A protein surface that mixes charged and nonpolar side chains poses a difficult chemical problem, because a binder must displace water from it without leaving buried charges unpaired. The site studied here, on an OmpA-like domain-containing protein from Pseudomonadota, was such a surface, formed by helices and neighboring loops and strands. All structures and outcomes below are computer predictions rather than measurements.

Target sequence: MTPTGRTRIDNTLAELKSSGIRLRSISIVGHTDPIGSLEFNQRLSVARANSVRDYLVAQGVPANIIQTEGRGPSELKVTEADCRAQGKAKNRTALIACYEPNRRVDIRAAGEQGG

The binder was a nanobody of 115 residues, numbered sequentially along the chain rather than by an antibody scheme.

Starting sequence: EVQLVESGGGLVQAGESLRLSCAASGSISGILDMGWYRQPPGKQREGVAAIMFLGGTLYAESVKGRFAISKANAKNTVYLQMNSLRPEDTAVYYCKVVRGSSSYWGQGTQVTVSS

The predicted pose of the binder on its target:
């Protein structure tokens, strides 16, 4: 968990608390770029999601509403084809840099208005 | 920007040990995870080991039980202890640091294991 990432999560939690929304579930999905083996990337994506879950629990979020999942490189935001179309796949280094948006954790929260 | 300095590579005999280190400097707050990848001759770069900000580790199956990843937070340094080295461990080893959604790579250090 990075300080920038933790700050964004903290801001989201504060906004949800002030809005009167009761959280019913939080889904955390880790992702990777396609560099490396599928098996390693699957496990890395799970580890990233779990690290975010552990941070949220430390911040007071009940563990029983949090689900984590890793999807490895199966849901790319930027594909190799996208990178080639942008002229960003001329060599391995350029392609690796172009894949950066894929290295992410997605957080989806659901709740209901309440008091 | 994060700058990475790798060291510890070299030529060794099968069965021997090496310890790689990777020191991170620059804008190092917010590191999410650190790890090691390797590129064997003629092959794609593959994941070897990673350590999460909160300390969780993972390993490629081919190195589990032989390699150990660790970090020294005060030095922003990650280590890879490589025991029981085999000729198939021969590769250029790259340090990787993930900060937010950005990743940074070292220049690589050669490890050669002779039979």
């Amino acid at each position: 968990m990075t300080p920038t990432g933790r700050t964004r999560i903290d801001n989201t939690l504060a906004e949800l608390k002030s809005s009167g929304i009761r959280l019913r579930s939080i889904s955390i999905v880790g992702h990777t770029d396609p560099i490396g083996s599928l098996e390693f990337n699957q496990r890395l994506s799970v580890a990233r999601a779990n690290s975010v879950r552990d941070y949220l629990v430390a911040q007071g979020v009940p563990a029983n509403i949090i689900q984590t999942e890793g999807r490895g490189p199966s849901e790319l935001k930027v594909t190799e084809a996208d990178c080639r179309a942008q002229g960003k796949a001329k060599n391995r280094t350029a392609l690796i840099a172009c894949y950066e948006p894929n290295r992410r954790v997605d957080i989806r929260a659901a709740g209901e208005q309440g008091g | 920007e994060v700058q990475l300095v790798e060291s510890g590579g070299g030529l060794v005999q099968a069965g021997e040990s090496l310890r790689l280190s990777c020191a991170a400097s620059g804008s190092i707050s917010g590191i999410l995870d650190m790890g090691w990848y390797r590129q064997p001759p003629g092959k794609q770069r593959e994941g070897v080991a990673a350590i999460m900000f909160l300390g969780g580790t993972l390993y490629a199956e081919s190195v589990k039980g032989r390699f150990a990843i660790s970090k020294a937070n005060a030095k922003n340094t990650v280590y890879l202890q490589m025991n029981s080295l085999r000729p198939e461990d021969t590769a250029v080893y790259y340090c990787k640091v993930v900060r937010g959604s950005s990743s940074y790579w070292g220049q690589g250090t050669q490890v050669t294991v002779s039979s």

The starting design could not be placed on the target with confidence. In each round, mutations were made in the parent sequence, meaning the best design up to that point, and judged against it.

## Round 1: G100S

G100S, in CDR3, greatly improved predicted binding. The glycine design had no reliable placement, whereas Ser100 rested against the target's helical Arg8 in a defined complex. Serine adds a small polar side chain and restricts backbone freedom, so it may have helped by ordering the loop as well as by touching the target. This variant became the parent sequence.

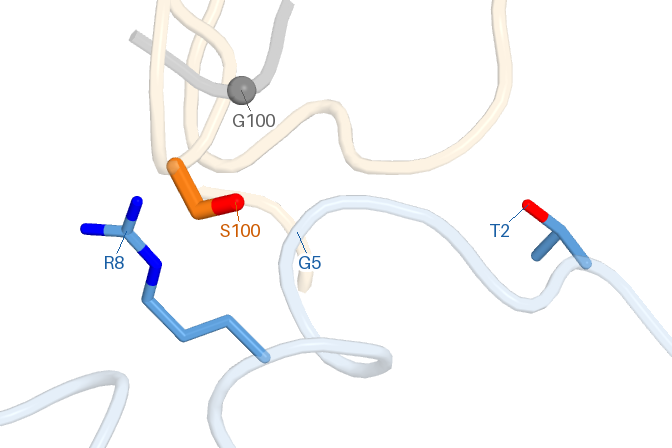
G100S near target Thr2, Gly5 and Arg8, with the old side chain in gray, the new in orange and target residues in blue. Here and below, any dashes link polar atoms that lie close in one sampled model; only those that persist from model to model count as bonds in the text.

## Round 2: D33Q

With D33Q, in CDR1, predicted affinity fell sharply. The binder's Asp33 had formed a salt bridge with the target's Arg48, and the glutamine variant had no dependable binding mode. Glutamine can hydrogen bond but cannot balance a positive charge, which suggested that the ion pair helped anchor the complex.

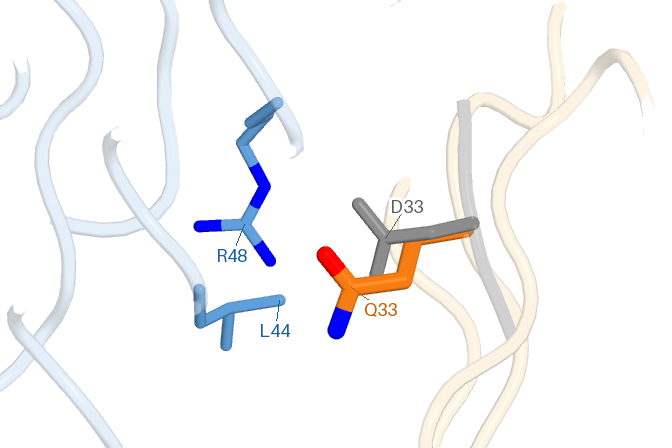
D33Q beside target Leu44 and Arg48, with the variant laid onto the earlier design's pose.

## Round 3: M52V

The CDR2 mutation M52V was computed to be strongly unfavorable. Met52 had lain against Ala47 and Ser51 on a target helix, and with valine the complex became uncertain. Small target side chains leave room for a long, flexible partner, and the short, branched valine probably could not fill it.

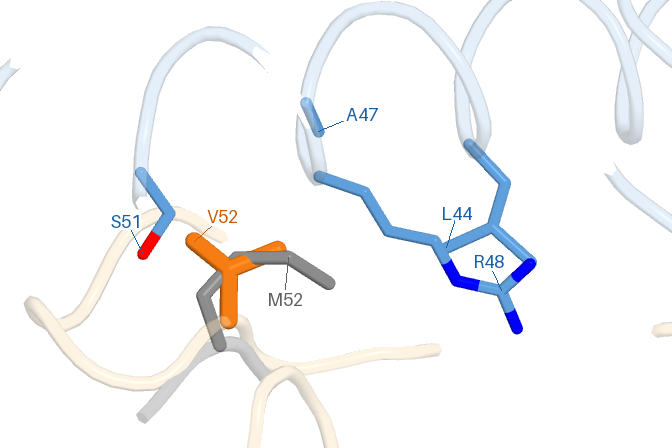
M52V with target Leu44, Ala47, Arg48 and Ser51.

## Round 4: F53E

F53E, at the next CDR2 position, reduced predicted binding. Phe53 had leaned on the target's Arg6, but glutamate found no stable partner despite its complementary charge. Binder Leu54 also lost target Asp54, Ser100 lost Arg8, and binder Lys96 moved away from target Arg103. The broad surface of the ring apparently mattered more here than a possible ion pair.

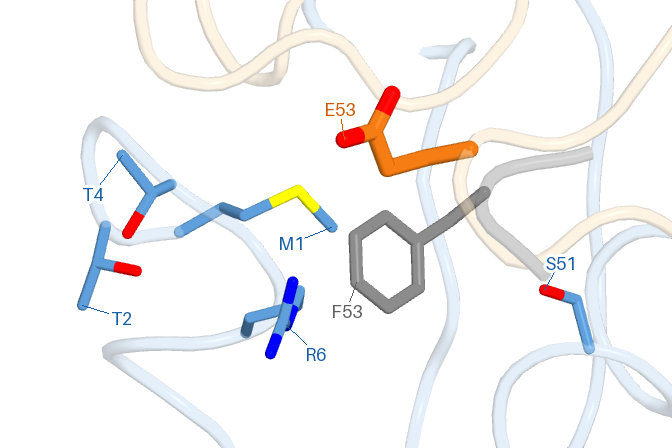
F53E with target Met1, Thr2, Thr4, Arg6 and Ser51.

## Round 5: F53I

Predicted affinity also fell with F53I. Isoleucine did not maintain the ring's contact with target Arg6, and Ser100 again parted from Arg8, although binder Val98 gained contact with Arg48. Hydrophobicity alone therefore seemed insufficient at position 53, where the reach and flat face of phenylalanine were likely to count.

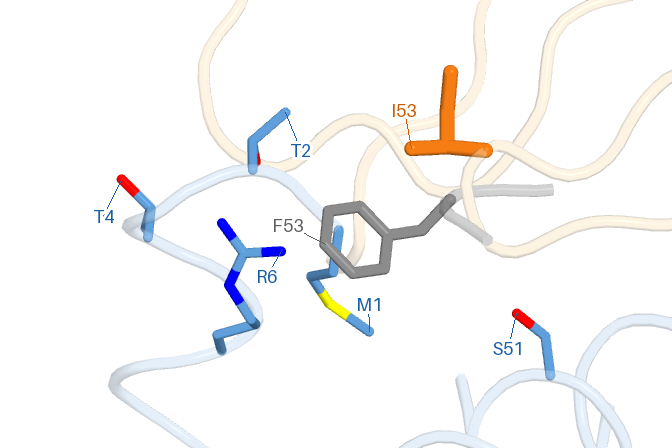
F53I with target Thr4, Arg6 and Ser51.

## Round 6: F53I + S102T

Pairing the CDR2 and CDR3 mutations F53I + S102T greatly reduced predicted binding. In the parent sequence, Phe53 met target Arg6 and Ser102 made a backbone hydrogen bond to target Glu100, but the double mutant could not be positioned reliably. The loss exceeded that of F53I alone, suggesting that the branched threonine added a penalty, at least in this background.

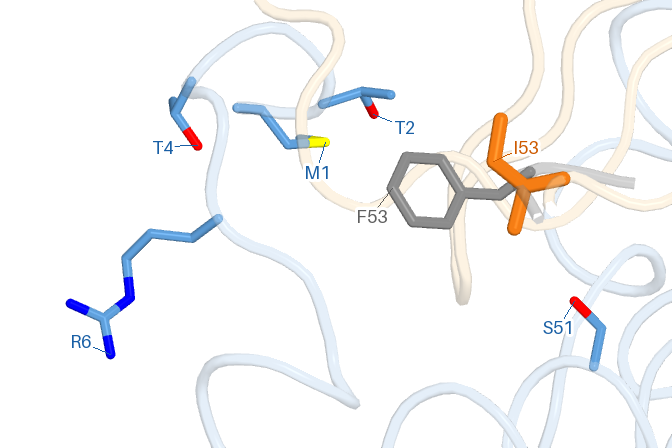
F53I in the double mutant, with target Thr4, Arg6 and Ser51.

## Round 7: S102R

S102R was computed to be unfavorable. Arg102 kept the backbone hydrogen bond to target Glu100 and added packing against that residue, but formed no salt bridge. Elsewhere, the binder's Phe53, Leu54 and Ser103 lost packing against the target's Arg6, Tyr55 and Arg103, respectively. Accommodating the larger side chain may have loosened the rest of the interface.

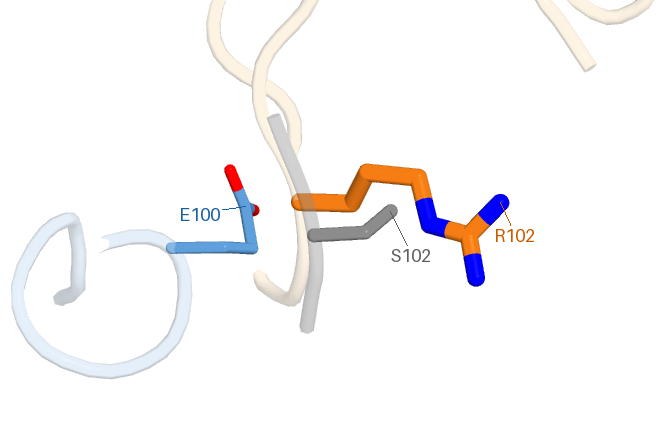
S102R beside target Glu100.

## Round 8: Y59R + S101N

Predicted binding was essentially unchanged by Y59R + S101N. Position 59, in CDR2, kept its hydrogen bond to target Arg43, a backbone interaction that plausibly tolerated either side chain. In CDR3, Ser101 had only grazed target Arg8 and Glu100, and asparagine grazed Glu100 alone. Binder Ser103 lost its backbone hydrogen bond to Glu100 without evident net cost. Neither mutation was retained.

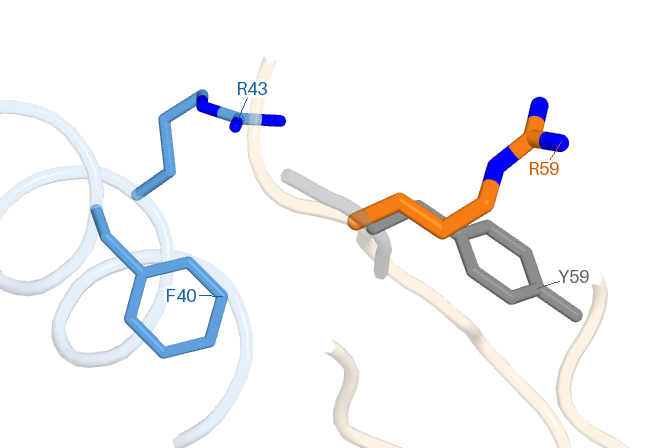
Y59R with target Phe40 and Arg43.

## Round 9: S29N

S29N, in CDR1, left predicted affinity about where it was. Ser29 had touched Pro3 in the target's N-terminal loop, while asparagine made no persistent contact. This peripheral interaction appeared to contribute little, and the parent sequence was kept.

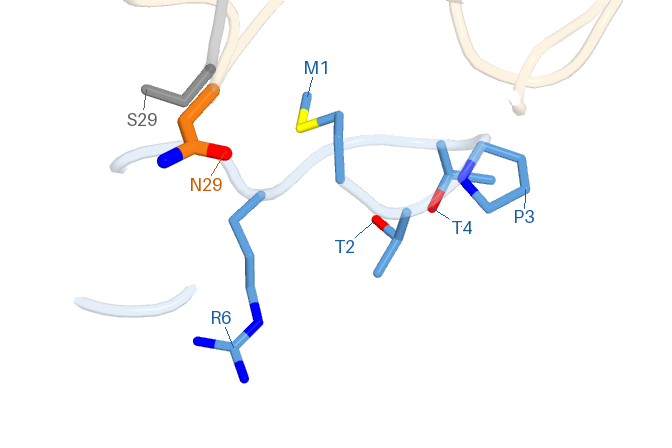
S29N near target Thr2, Pro3, Thr4 and Arg6.

## Round 10: I31V + V98L

Predicted affinity rose with I31V + V98L. In CDR1, position 31 merely exchanged marginal contacts with target Thr4 and Gly5 for one with Arg6. In CDR3, Val98 had scarcely reached target Arg48 and Arg103, whereas the longer leucine settled against both. Binder Ala60 gained contact with target Phe40, and Ser103 lost its packing against Arg103.

Arginine has a hydrocarbon stem that can support nonpolar contacts, making Leu98 the likelier source of the gain, although neither mutation was tested alone. Both entered the parent sequence.

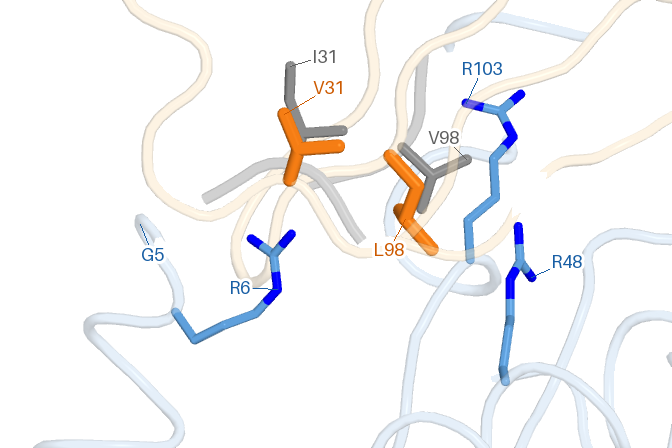
I31V + V98L with target Gly5, Arg6, Arg48 and Arg103.

## Round 11: G30F

G30F made no appreciable difference to predicted binding. Gly30 in CDR1 had skimmed target Gly5, Arg6 and Thr7, and phenylalanine only brushed Gly5 and Tyr55. The ring was accommodated but seemed to find no surface against which to bury itself, and it was not carried forward.

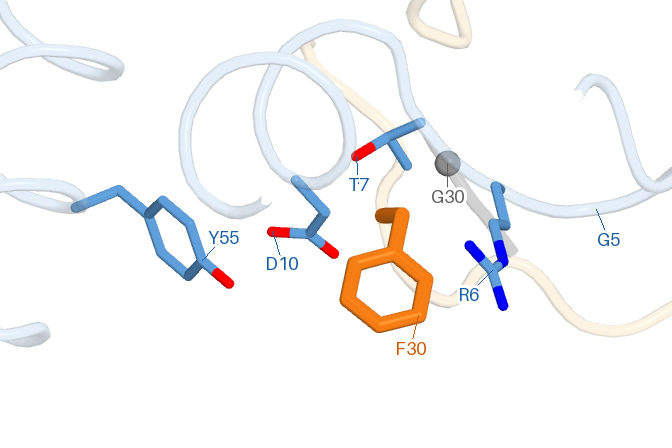
G30F with target Gly5, Arg6, Thr7 and Tyr55.

## Round 12: F53E

Repeated in the updated parent sequence, F53E was computed to be highly unfavorable. Phe53 now contacted target Ser51 and Tyr55 as well as Arg6, and the glutamate variant had no credible docked arrangement. The penalty was larger than in round 4, perhaps because the ring had become more extensively engaged.

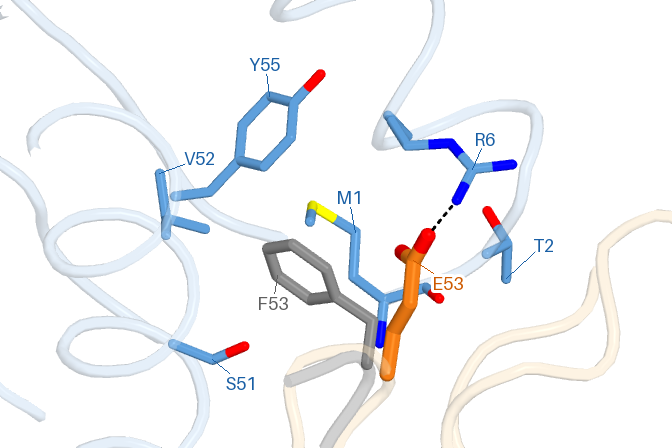
F53E with target Arg6, Ser51, Val52 and Tyr55.

## Round 13: S103Y

The CDR3 mutation S103Y caused a steep fall in predicted affinity. The binder's Ser103 had made a backbone hydrogen bond to target Glu100 and a hydrogen bond to target Arg103; with tyrosine, no well-defined complex emerged. Tyrosine retains a hydroxyl but holds it far from the backbone, and its ring probably did not fit this close polar arrangement.

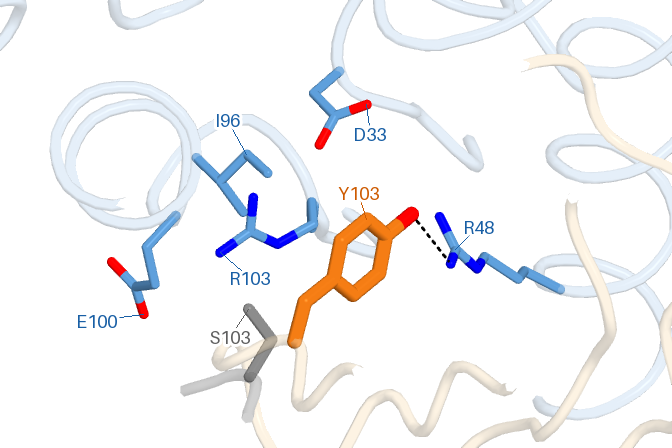
S103Y with target Asp33, Arg48, Ile96, Glu100 and Arg103.

## Round 14: G30V + L98T

G30V + L98T reduced predicted binding. Val30 made firmer contact than glycine had, with target Thr4, while Thr98 replaced leucine's packing against Arg48 and Arg103 with a hydrogen bond to Arg48. Binder Lys96 gained a salt bridge to target Asp33, and Ala60 left Phe40. The new polar interactions may not have repaid the loss of nonpolar contact at position 98, though a cost from Val30 could not be excluded.

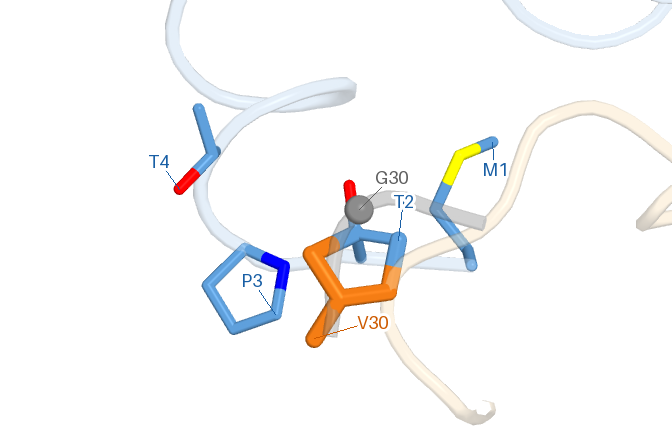
G30V near target Thr2, Pro3 and Thr4, with the old binder laid onto the new pose.

## Round 15: F53T

Predicted binding was severely reduced by F53T. The ring's contacts with target Arg6, Ser51 and Tyr55 gave way to an unresolved binding mode. Threonine was presumably too short to span these residues, consistent with glutamate and isoleucine also falling short of the aromatic side chain.

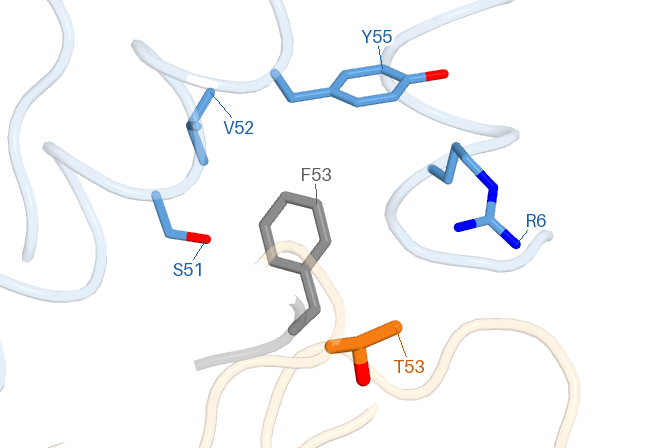
F53T with target Arg6, Ser51, Val52 and Tyr55.

## Round 16: K96D

The charge reversal K96D, at the base of CDR3, was computed to be strongly favorable. Lys96 had held a positive charge close to target Arg48 and Arg103, whereas Asp96 lay against Arg103 and formed a salt bridge with it. Binder Ser103 gained a hydrogen bond to Glu100 and recovered its packing against Arg103, although Ala60 lost contact with Phe40. Turning repulsion into attraction was the most likely explanation, and Asp96 joined the parent sequence.

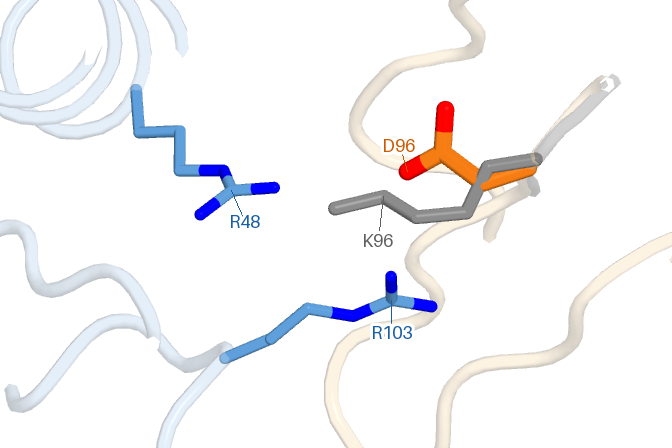
K96D with target Arg48 and Arg103.

## Round 17: G30D + L32D

With G30D + L32D, both in CDR1, predicted affinity fell markedly. Gly30 had been in light contact with target Thr4, Gly5 and Arg6, and Leu32 with Ile9, Ser51 and Val105. The aspartates only grazed Arg6 and Thr2, respectively, without forming salt bridges. The binder shifted, its Asp33 losing packing against Arg48 and its Ser103 losing hydrogen bonds to Glu100. Placing a charge in the largely nonpolar surroundings of Leu32 may have been responsible, but the mutations were not separated.

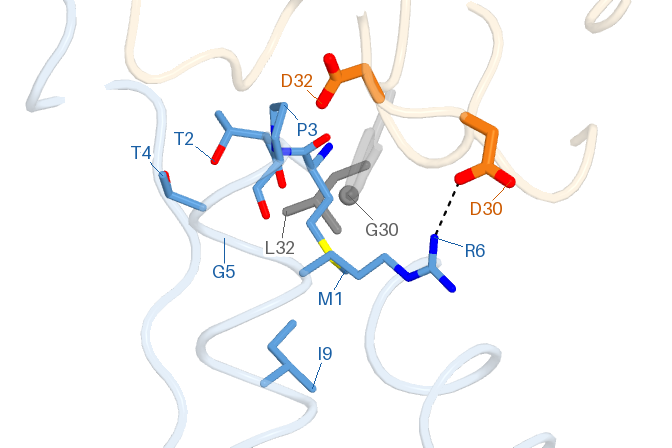
G30D + L32D with target Thr2, Thr4, Gly5, Arg6 and Ile9.

## Round 18: L58F + S100T

L58F + S100T lowered predicted affinity. In CDR2, Phe58 preserved leucine's contacts with target Phe40, Arg43 and Leu44 and added Ala47. In CDR3, Thr100 rested against target Gly5, as Ser100 did by this stage. These contacts did not explain the decline, which could not be assigned to either mutation.

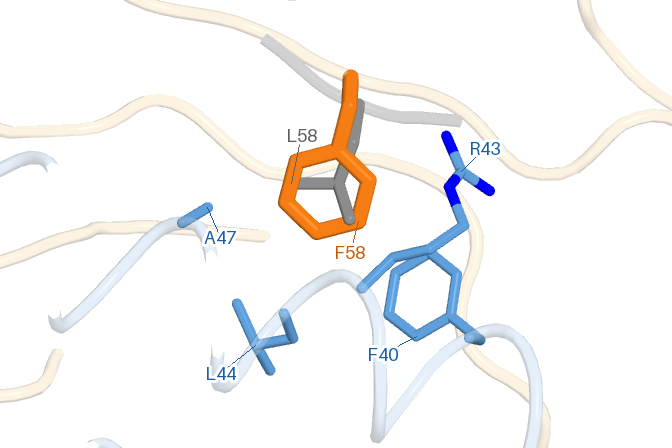
L58F with target Phe40, Arg43, Leu44 and Ala47.

## The resulting design and the target's preferences

The best design was that of round 16, carrying G100S + I31V + V98L + K96D. Its interface was modelled with confidence, and its predicted binding was greatly improved over the start.

Final sequence: EVQLVESGGGLVQAGESLRLSCAASGSISGVLDMGWYRQPPGKQREGVAAIMFLGGTLYAESVKGRFAISKANAKNTVYLQMNSLRPEDTAVYYCDVLRSSSSYWGQGTQVTVSS

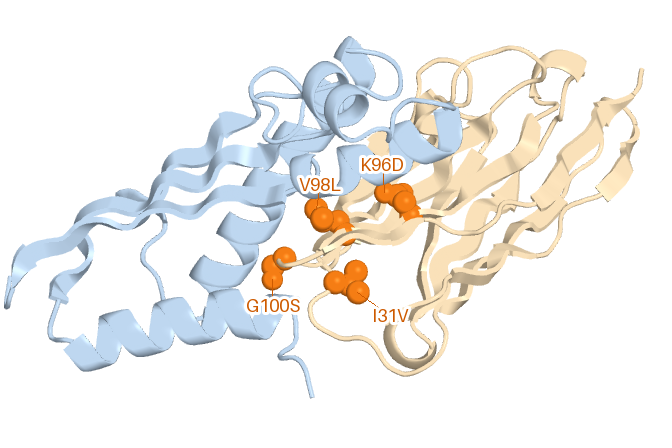
The final complex, with the target in pale blue, the binder in pale orange and side chains that differ from the start as orange spheres.

The predictions favored a binder that answered the target's Arg48 and Arg103 with both charge and nonpolar surface: Asp33 paired with Arg48, Asp96 paired with Arg103, and Leu98 lay against both and against Arg104. In CDR2, they favored a long, flexible Met52 over target Ala47 and Ser51, and an aromatic Phe53 against Ser51 and Tyr55. Small serines suited CDR3, with Ser100 beside target Gly5 and Ser103 hydrogen bonded to Glu100 and Arg103.

Other modelled contacts were not tested in isolation. Binder Leu54 met target Asp54 and Tyr55, Leu58 covered Phe40, Arg43 and Leu44, and the Tyr59 backbone bonded to Arg43. From the framework, Arg45 contacted target Ile35, Gly36 and Ile96, and Trp105 contacted Ile96 and Arg103.

The predictions disfavored a positive charge at binder position 96, loss of the acid at 33, shortening of Met52, nonaromatic residues at 53, and bulky residues at 102 or 103. Positions 29 and 30 each tolerated a substitution without benefit. Although the site was rich in arginine, added negative charge was favored only where it formed a salt bridge, and acids introduced at 53, or at 30 and 32 together, reduced predicted binding.